# Substitutions in a minibinder against a DUF2147 domain protein

The target was a DUF2147 domain-containing protein from Paracoccaceae, possibly a single domain of the full protein.

Target sequence: MPYLQHPILVAAITFALWSGLAHGDGLPGLWVTGPDYKGQVGHVSISPCGGALCGTVTRAFDEAGQPVKTPNVGKRVIWDVTGTGDGRYEGLMHISQLGATVRGTFELNGPRLKVRGCLGPVCQAQTWTRVE

Starting binder, a 77-residue minibinder: MDSEELSEAILKIIRKFLKKYKKSGKKDRKKPFSEFIADLRELRKKNPNFSEEDLKEIISHLVKADKKGLLGSLPSQ

Computed backbone of the complex, before any changes:
Amino acid sequence: MPYLQHPILVAAITFALWSGLAHGDGLPGLWVTGPDYKGQVGHVSISPCGGALCGTVTRAFDEAGQPVKTPNVGKRVIWDVTGTGDGRYEGLMHISQLGATVRGTFELNGPRLKVRGCLGPVCQAQTWTRVE
Amino acid sequence: MDSEELSEAILKIIRKFLKKYKKSGKKDRKKPFSEFIADLRELRKKNPNFSEEDLKEIISHLVKADKKGLLGSLPSQ
Repeated sequence: MPYLQHPILVAAITFALWSGLAHGDGLPGLWVTGPDYKGQVGHVSISPCGGALCGTVTRAFDEAGQPVKTPNVGKRVIWDVTGTGDGRYEGLMHISQLGATVRGTFELNGPRLKVRGCLGPVCQAQTWTRVE
Repeated sequence: MDSEELSEAILKIIRKFLKKYKKSGKKDRKKPFSEFIADLRELRKKNPNFSEEDLKEIISHLVKADKKGLLGSLPSQ
């Protein structure tokens, strides 16, 4: 009964669908930040908002990896983010070290996101890593 | 100095200012601000790529943050 082998076609189709579900084809997802001046890192959820992308801090962790309560949880830290092609995005970002809202650039490279913003000649840059 | 070095030099001046600001009382804020502006202007004299417009933008931003009561929460290391 050779027709019992037809499950192979279903498996081949599912492999093709999984190739089309790459999390890295866009900026949306969950990202872990680099450490701040206290050694704390955050999770930033990037998702659609009003025709652009926004990123909100959803969790924060201390240097030992323990969850911390911080006023930063729930804050939108990037917004008005739009793609410019080739894994590049531009938008607004908050530089906490300066308390400044500036234009930011976001360069997506696989599971890594280079985040950079400047207030005049003063620049801050981090690499964020995709969680999801 | 190149742009990366200039950025770090300005950040060091800002951190120095924030430390002095946090140690000062509310009625003594003029001194840390005066020293900050002087430090930035001295850096500008030595670095032509640090424009007057950029210097004014940095000062204006921190003055606005002070008026909003936000300056004491900024990291100074």

The site on the target comprised two stretches of strand and loop, Ser96 to Ala100 and Leu119 to Gln124, plus the loop residue Tyr37. The starting binder met it with helix 1 (Ser7, Ile10, Leu11), helix 3 (Asp54, Glu57, Ile58, His61) and loop residues Phe50, Leu74 and Pro75.

All structures and binding changes here were computed, not measured in the lab. Each design was compared with its parent sequence, the best one up to that point.

## Pro75 to Val

Checked in silico, Pro75 to Val looked like a large downgrade. Proline had rested against target Tyr37 and Gln97, whereas valine only grazed target Lys38. The binder shifted, and a new salt bridge from its Glu4 to target Arg116 evidently did not compensate.

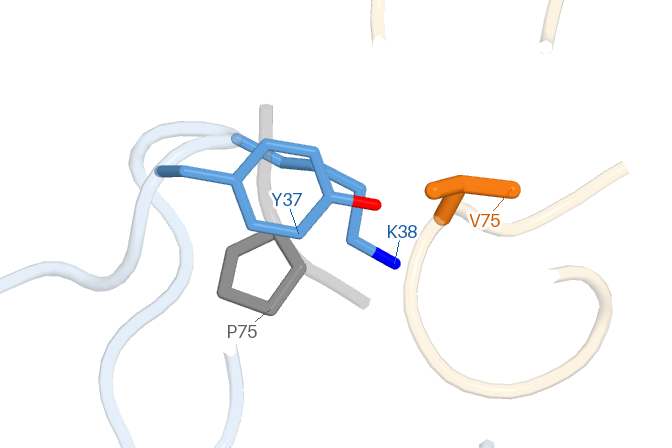
Pro75 to Val near target Tyr37 and Lys38, with the old binder laid onto the new pose (old side chain gray, new orange, target residues blue). Each close-up shows one of several predicted models, with close polar atoms joined by dashes; the text follows the consensus of the predictions, so the two can differ.

## Ile10 to Ala and Leu74 to Arg

The variant with Ile10 to Ala and Leu74 to Arg was built from the parent sequence and was predicted to bind far more weakly. It could not be placed reliably on the target. Ile10 had covered target Pro121 and Val122, and Leu74 had met target Leu98. Shrinking one hydrophobic side chain or making the other charged could each have been responsible.

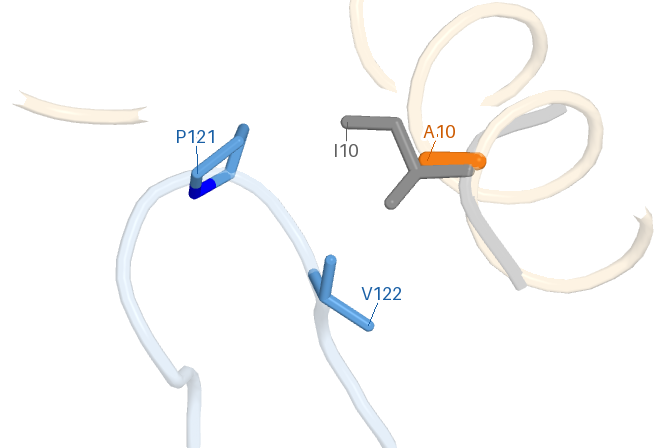
Ile10 to Ala beside target Pro121 and Val122, with the variant laid onto the earlier pose.

## Glu57 to Leu

For Glu57 to Leu, the computed verdict was an improved binder. Both side chains lay against target Leu119 from helix 3, but leucine probably suited that nonpolar neighbor better than a carboxylate, which prefers to stay hydrated. The substitution was carried forward.

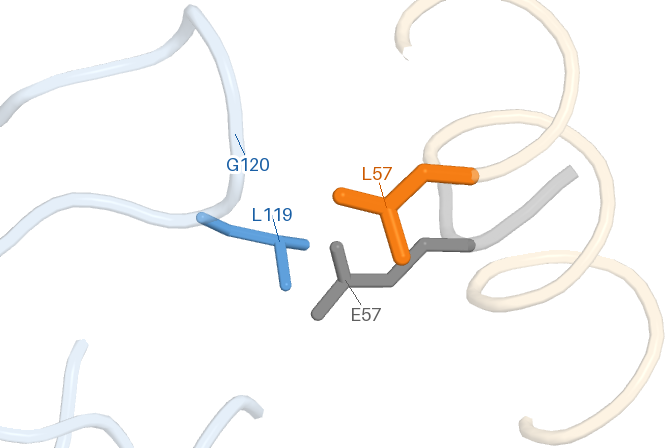
Glu57 to Leu beside target Leu119 and Gly120.

## Pro75 to Tyr

Against the new parent sequence, Pro75 to Tyr lost on predicted affinity. The loop's contacts with target Tyr37 and Gln97 disappeared, the pose shifted, and tyrosine found no lasting partner. The larger ring apparently could not take over proline's compact fit.

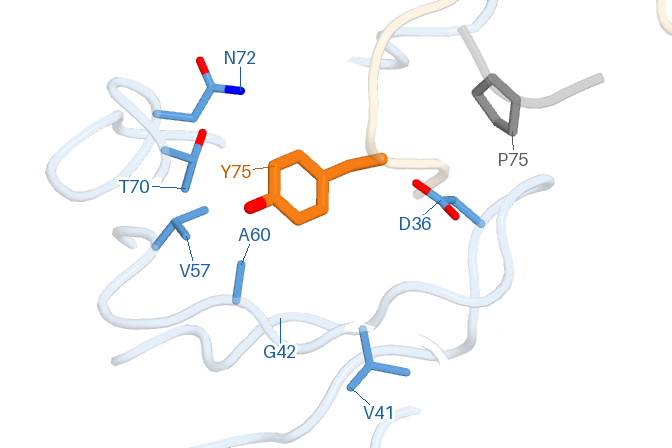
Pro75 to Tyr, old binder laid onto the new pose, with target residues including Asp36, Val41 and Asn72.

## Pro75 to Glu

Pro75 to Glu looked like a downgrade when checked in silico. Glutamate only brushed target Tyr37 and no longer engaged target Gln97. A flexible, charged side chain may have held this loop in place less well than proline, whose ring restricts the backbone.

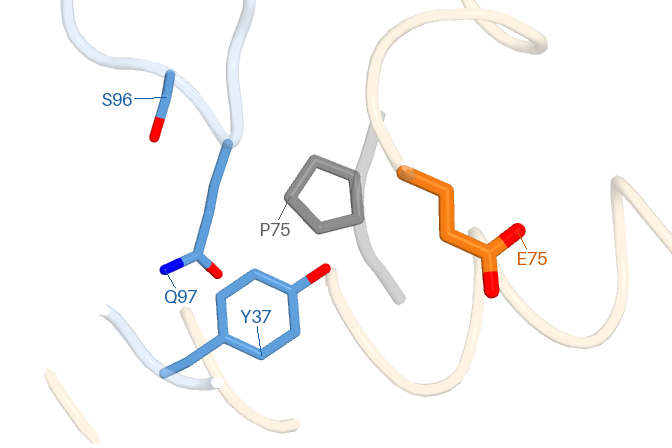
Pro75 to Glu with target Tyr37, Ser96 and Gln97.

## Leu11 to Ala and Leu74 to Phe

Built from the parent sequence, the design with Leu11 to Ala and Leu74 to Phe was modelled as the weaker binder. Leu11 had leaned on target Val122, while alanine scarcely reached that residue or target Gln124. In a shifted pose, Phe74 left target Leu98 for target Val57 and Asn72, making a backbone hydrogen bond to the latter.

Binder Ile14 picked up target Leu98, but binder His61 lost its hydrogen bond there, and Pro75 lost both its partners. The new contacts seemed a poor trade, though neither substitution could be blamed alone.

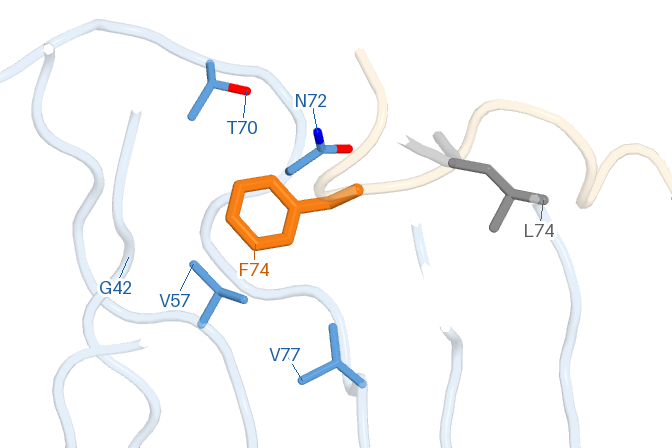
Leu74 to Phe, old binder laid onto the new pose, with target residues including Val57, Thr70 and Asn72.

## Ser7 to Lys and Asp54 to Gly

The predicted verdict on Ser7 to Lys with Asp54 to Gly was a severely impaired binder. Ser7 had hydrogen-bonded to the backbone of target Cys123, and Asp54 had sat against target Pro121. The binder adopted a different pose, with Lys7 on target Leu119 and Gly54 skimming target Gln97 and Leu98. Losing the short hydrogen-bonding side chain may have mattered, as may glycine's tendency to loosen a helix.

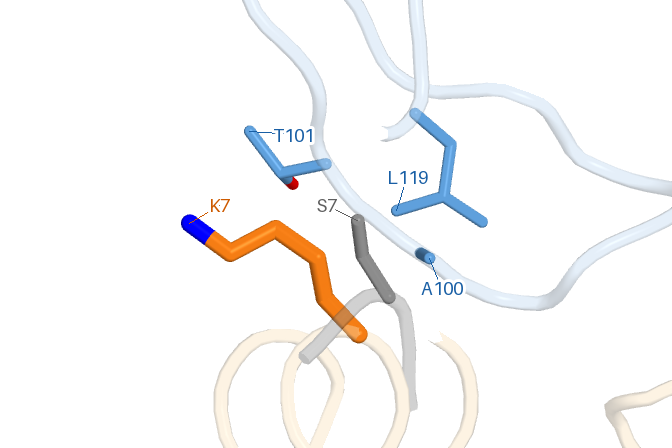
Ser7 to Lys near target Ala100, Thr101 and Leu119, with the old binder laid onto the new pose.

## Leu11 to Met and Leu62 to Phe

Leu11 to Met with Leu62 to Phe beat the parent sequence on predicted affinity. Met11 kept the contact with target Val122 and also reached target Leu98, spanning both stretches of the site. On helix 3, Phe62 lightly touched target Leu98, where Leu62 had made no steady contact. Fuller cover of this hydrophobic patch was a plausible cause, although the two contributions were not separated. Both substitutions were carried forward.

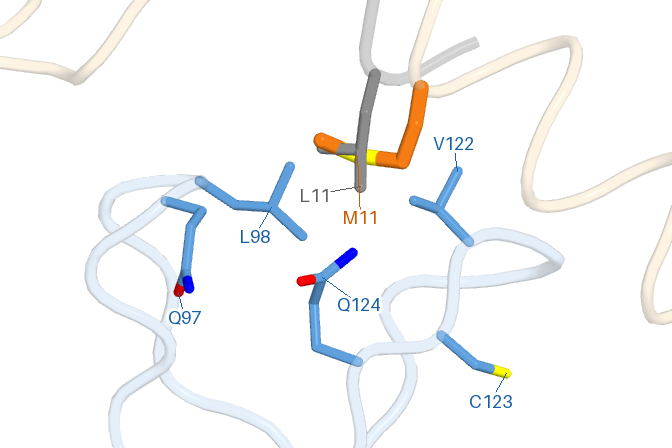
Leu11 to Met with target Gln97, Leu98 and Val122 to Gln124.

## Asp54 to Phe

In silico, Asp54 to Phe looked like a major downgrade. Aspartate had lain against target Pro121, but the variant had no dependable pose. The aromatic ring may have been too bulky beside that target loop, though no contacts were available to confirm this.

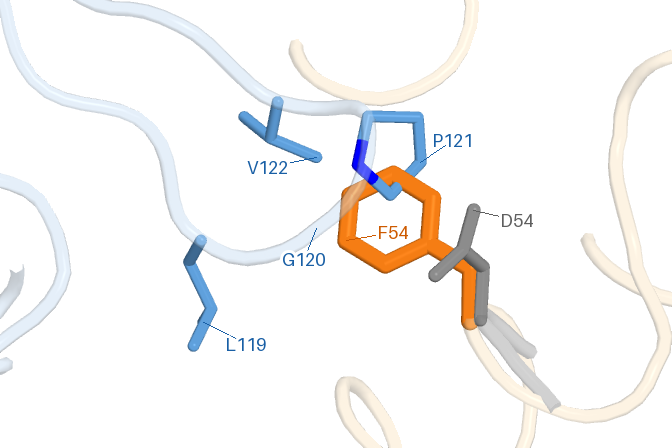
Asp54 to Phe beside target Leu119 to Val122, with the variant laid onto the earlier pose.

## Asp54 to Ser

The Asp54 to Ser variant, built from the same parent sequence, was predicted to be neither stronger nor weaker. Serine preserved the contact with target Pro121, and binder Leu74 gained one with target Gly99. This suggested that a small polar residue sufficed without the negative charge. The parent sequence kept Asp54.

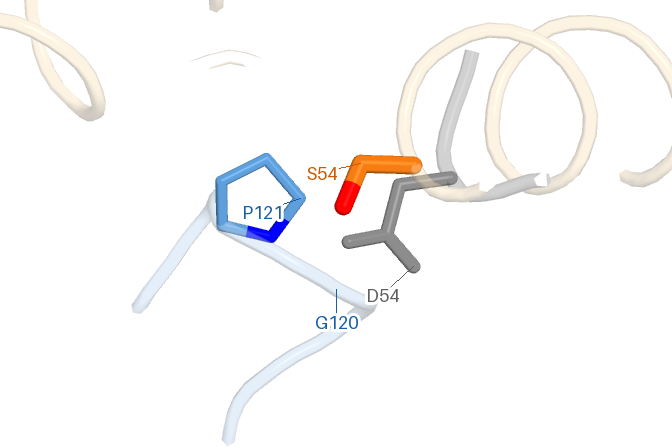
Asp54 to Ser beside target Gly120 and Pro121.

## Ser3 to Ala

For Ser3 to Ala, the computed verdict was an equivalent binder. Ser3, early in helix 1, had only a glancing contact with target Pro121, and alanine had no consistent one, so there was probably little to lose. The substitution was not retained.

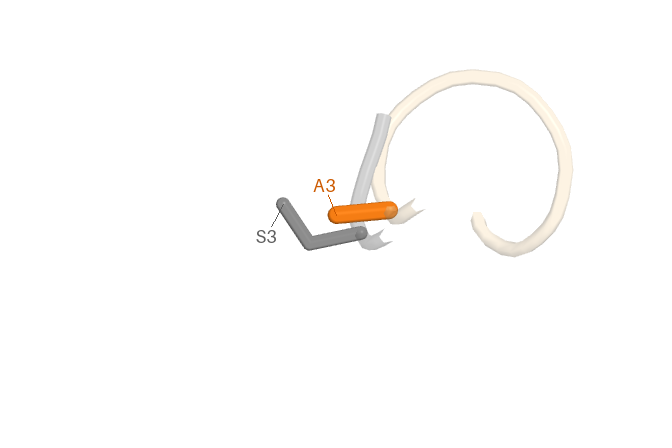
Ser3 to Ala, with no target residue close enough to draw.

## Ser7 to Asp

Against the parent sequence, Ser7 to Asp lost heavily on predicted affinity. Serine had hydrogen-bonded to the backbone of target Cys123, and no trustworthy pose emerged with aspartate. A hydroxyl can donate or accept a hydrogen bond, whereas a carboxylate only accepts and is costly to bury, which may explain the loss.

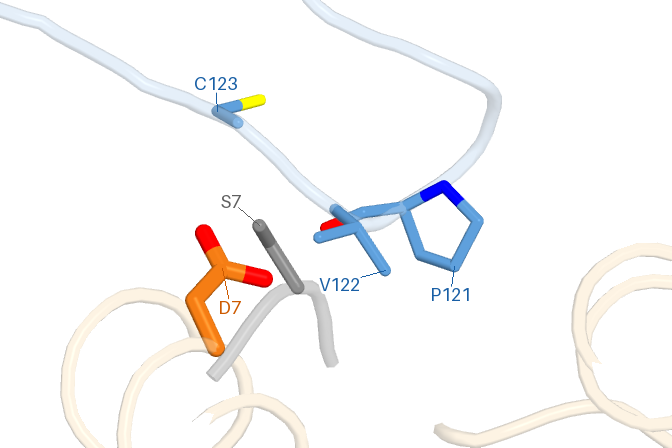
Ser7 to Asp with target Pro121, Val122 and Cys123.

## Ala65 to Leu and Pro75 to Glu

Checked together in silico, Ala65 to Leu and Pro75 to Glu looked like a wash. Unlike alanine, Leu65 on helix 3 just reached target Leu98 and Gly99. Glu75 held target Gln97 but not Tyr37, and binder Ile14 gained target Leu98. The added contacts may have offset the cost seen earlier for Glu75, but the parent sequence had also changed since then. Neither substitution was kept.

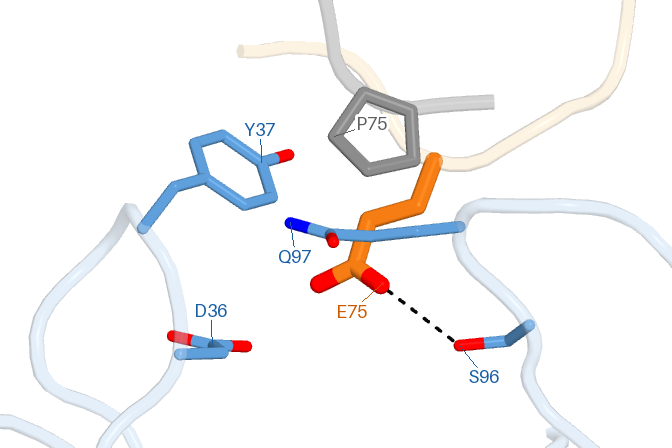
Pro75 to Glu with target Asp36, Tyr37, Ser96 and Gln97.

## Ser3 to Leu

The Ser3 to Leu variant was expected to bind about as strongly as its parent sequence. Leucine, like serine, only grazed target Pro121, suggesting that this position lay at the rim of the interface. Binder Leu74 gained a contact with target Gly99, to no evident benefit, and Ser3 stayed.

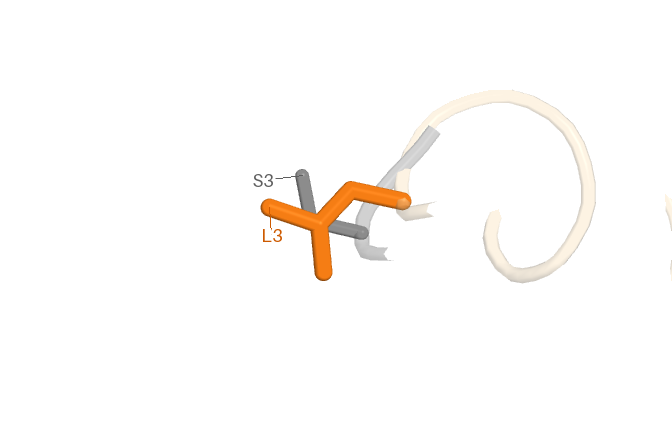
Ser3 to Leu, with no target residue near enough to show.

## Phe62 to Leu and Pro75 to Met

The modelled verdict on Phe62 to Leu with Pro75 to Met was a greatly impaired binder. Restoring Leu62 removed the light touch on target Leu98, and Met75 kept only faint contact with target Tyr37 and Gln97. Since other replacements of Pro75 had been costly alone, the drop could not be taken as proof that Phe62 mattered.

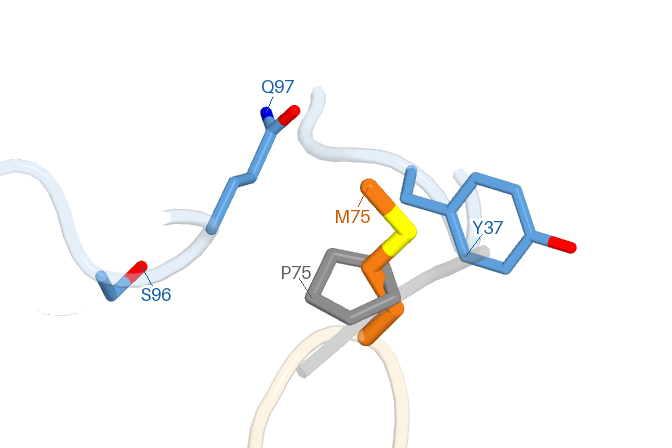
Pro75 to Met with target Tyr37, Ser96 and Gln97.

## Asp54 to Val and His61 to Tyr

Asp54 to Val with His61 to Tyr lost to the parent sequence by a wide margin on predicted affinity. The variant's placement was uncertain. Asp54 had met target Pro121, while His61 had hydrogen-bonded to the backbone of target Leu98 and nestled against target Ala100 and Leu119. Tyrosine may have been too long for that arrangement, or branched valine may have fitted poorly.

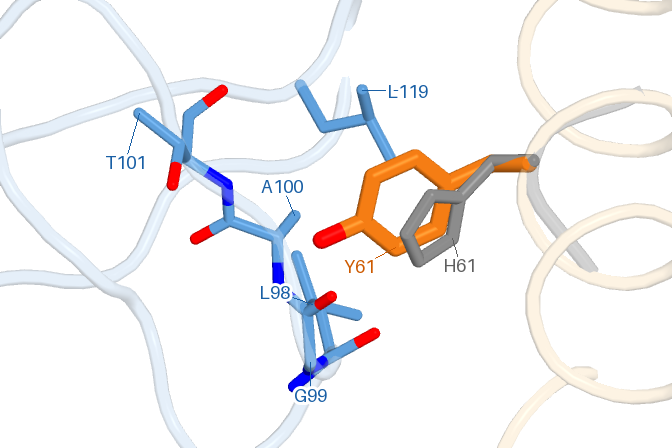
His61 to Tyr near target Leu98 to Thr101 and Leu119, with the variant laid onto the earlier pose.

## Leu74 to Val and Pro75 to Glu

Leu74 to Val with Pro75 to Glu looked like a downgrade in silico. The pose shifted, with Val74 meeting target Gln97 instead of Leu98, and Glu75 trading proline's partners for a marginal contact with target Ser96. Binder Met11 and Ile14 gained target Gln97 and Leu98 respectively, apparently too little to make up for the displaced loop.

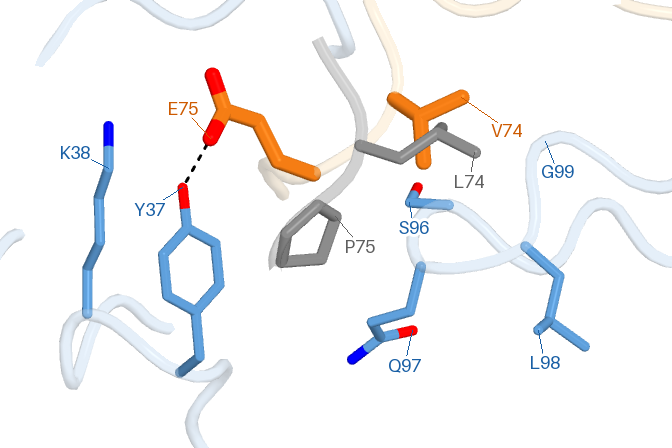
Leu74 to Val and Pro75 to Glu with target Tyr37, Lys38 and Ser96 to Gly99.

## The design with Leu11 to Met, Glu57 to Leu and Leu62 to Phe

The best design overall carried these three substitutions. It was predicted to bind far better than the starting binder, and its interface was modelled with confidence.

Final sequence: MDSEELSEAIMKIIRKFLKKYKKSGKKDRKKPFSEFIADLRELRKKNPNFSEEDLKLIISHFVKADKKGLLGSLPSQ

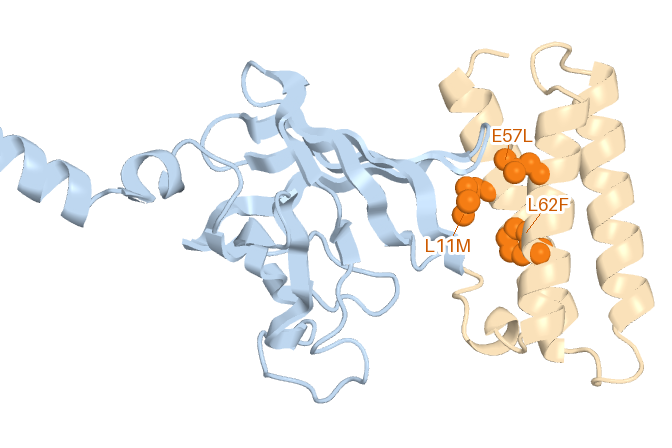
The final complex, with the target pale blue, the binder pale orange and side chains that differ from the start as orange spheres.

## What this target wanted from a binder

The predictions favored hydrophobic cover of target Leu98, Leu119, Pro121 and Val122. Binder Ile10, Ile14, Phe50 and Ile58 gathered around the last two. Leucine was preferred to glutamate at binder position 57, opposite target Leu119. Binder Met11, bridging target Leu98 and Val122, was favored as a pair with Phe62.

Two hydrogen bonds to the target backbone appeared to position the binder, from Ser7 to target Cys123 and from His61 to target Leu98, although His61 was never changed alone. Binder position 54 suited a small polar residue, aspartate or serine. In the binder's terminal loop, the predictions favored keeping Leu74 on target Leu98 and Pro75 on target Tyr37 and Gln97. Position 3 tolerated both replacements tried.

The predictions argued against aspartate at binder position 7, phenylalanine at 54, and replacing Pro75, which at best broke even alongside another substitution. Designs with alanine at 10 or 11 also fared poorly, though each altered Leu74 as well. New contacts never paid off when they came with a displaced pose.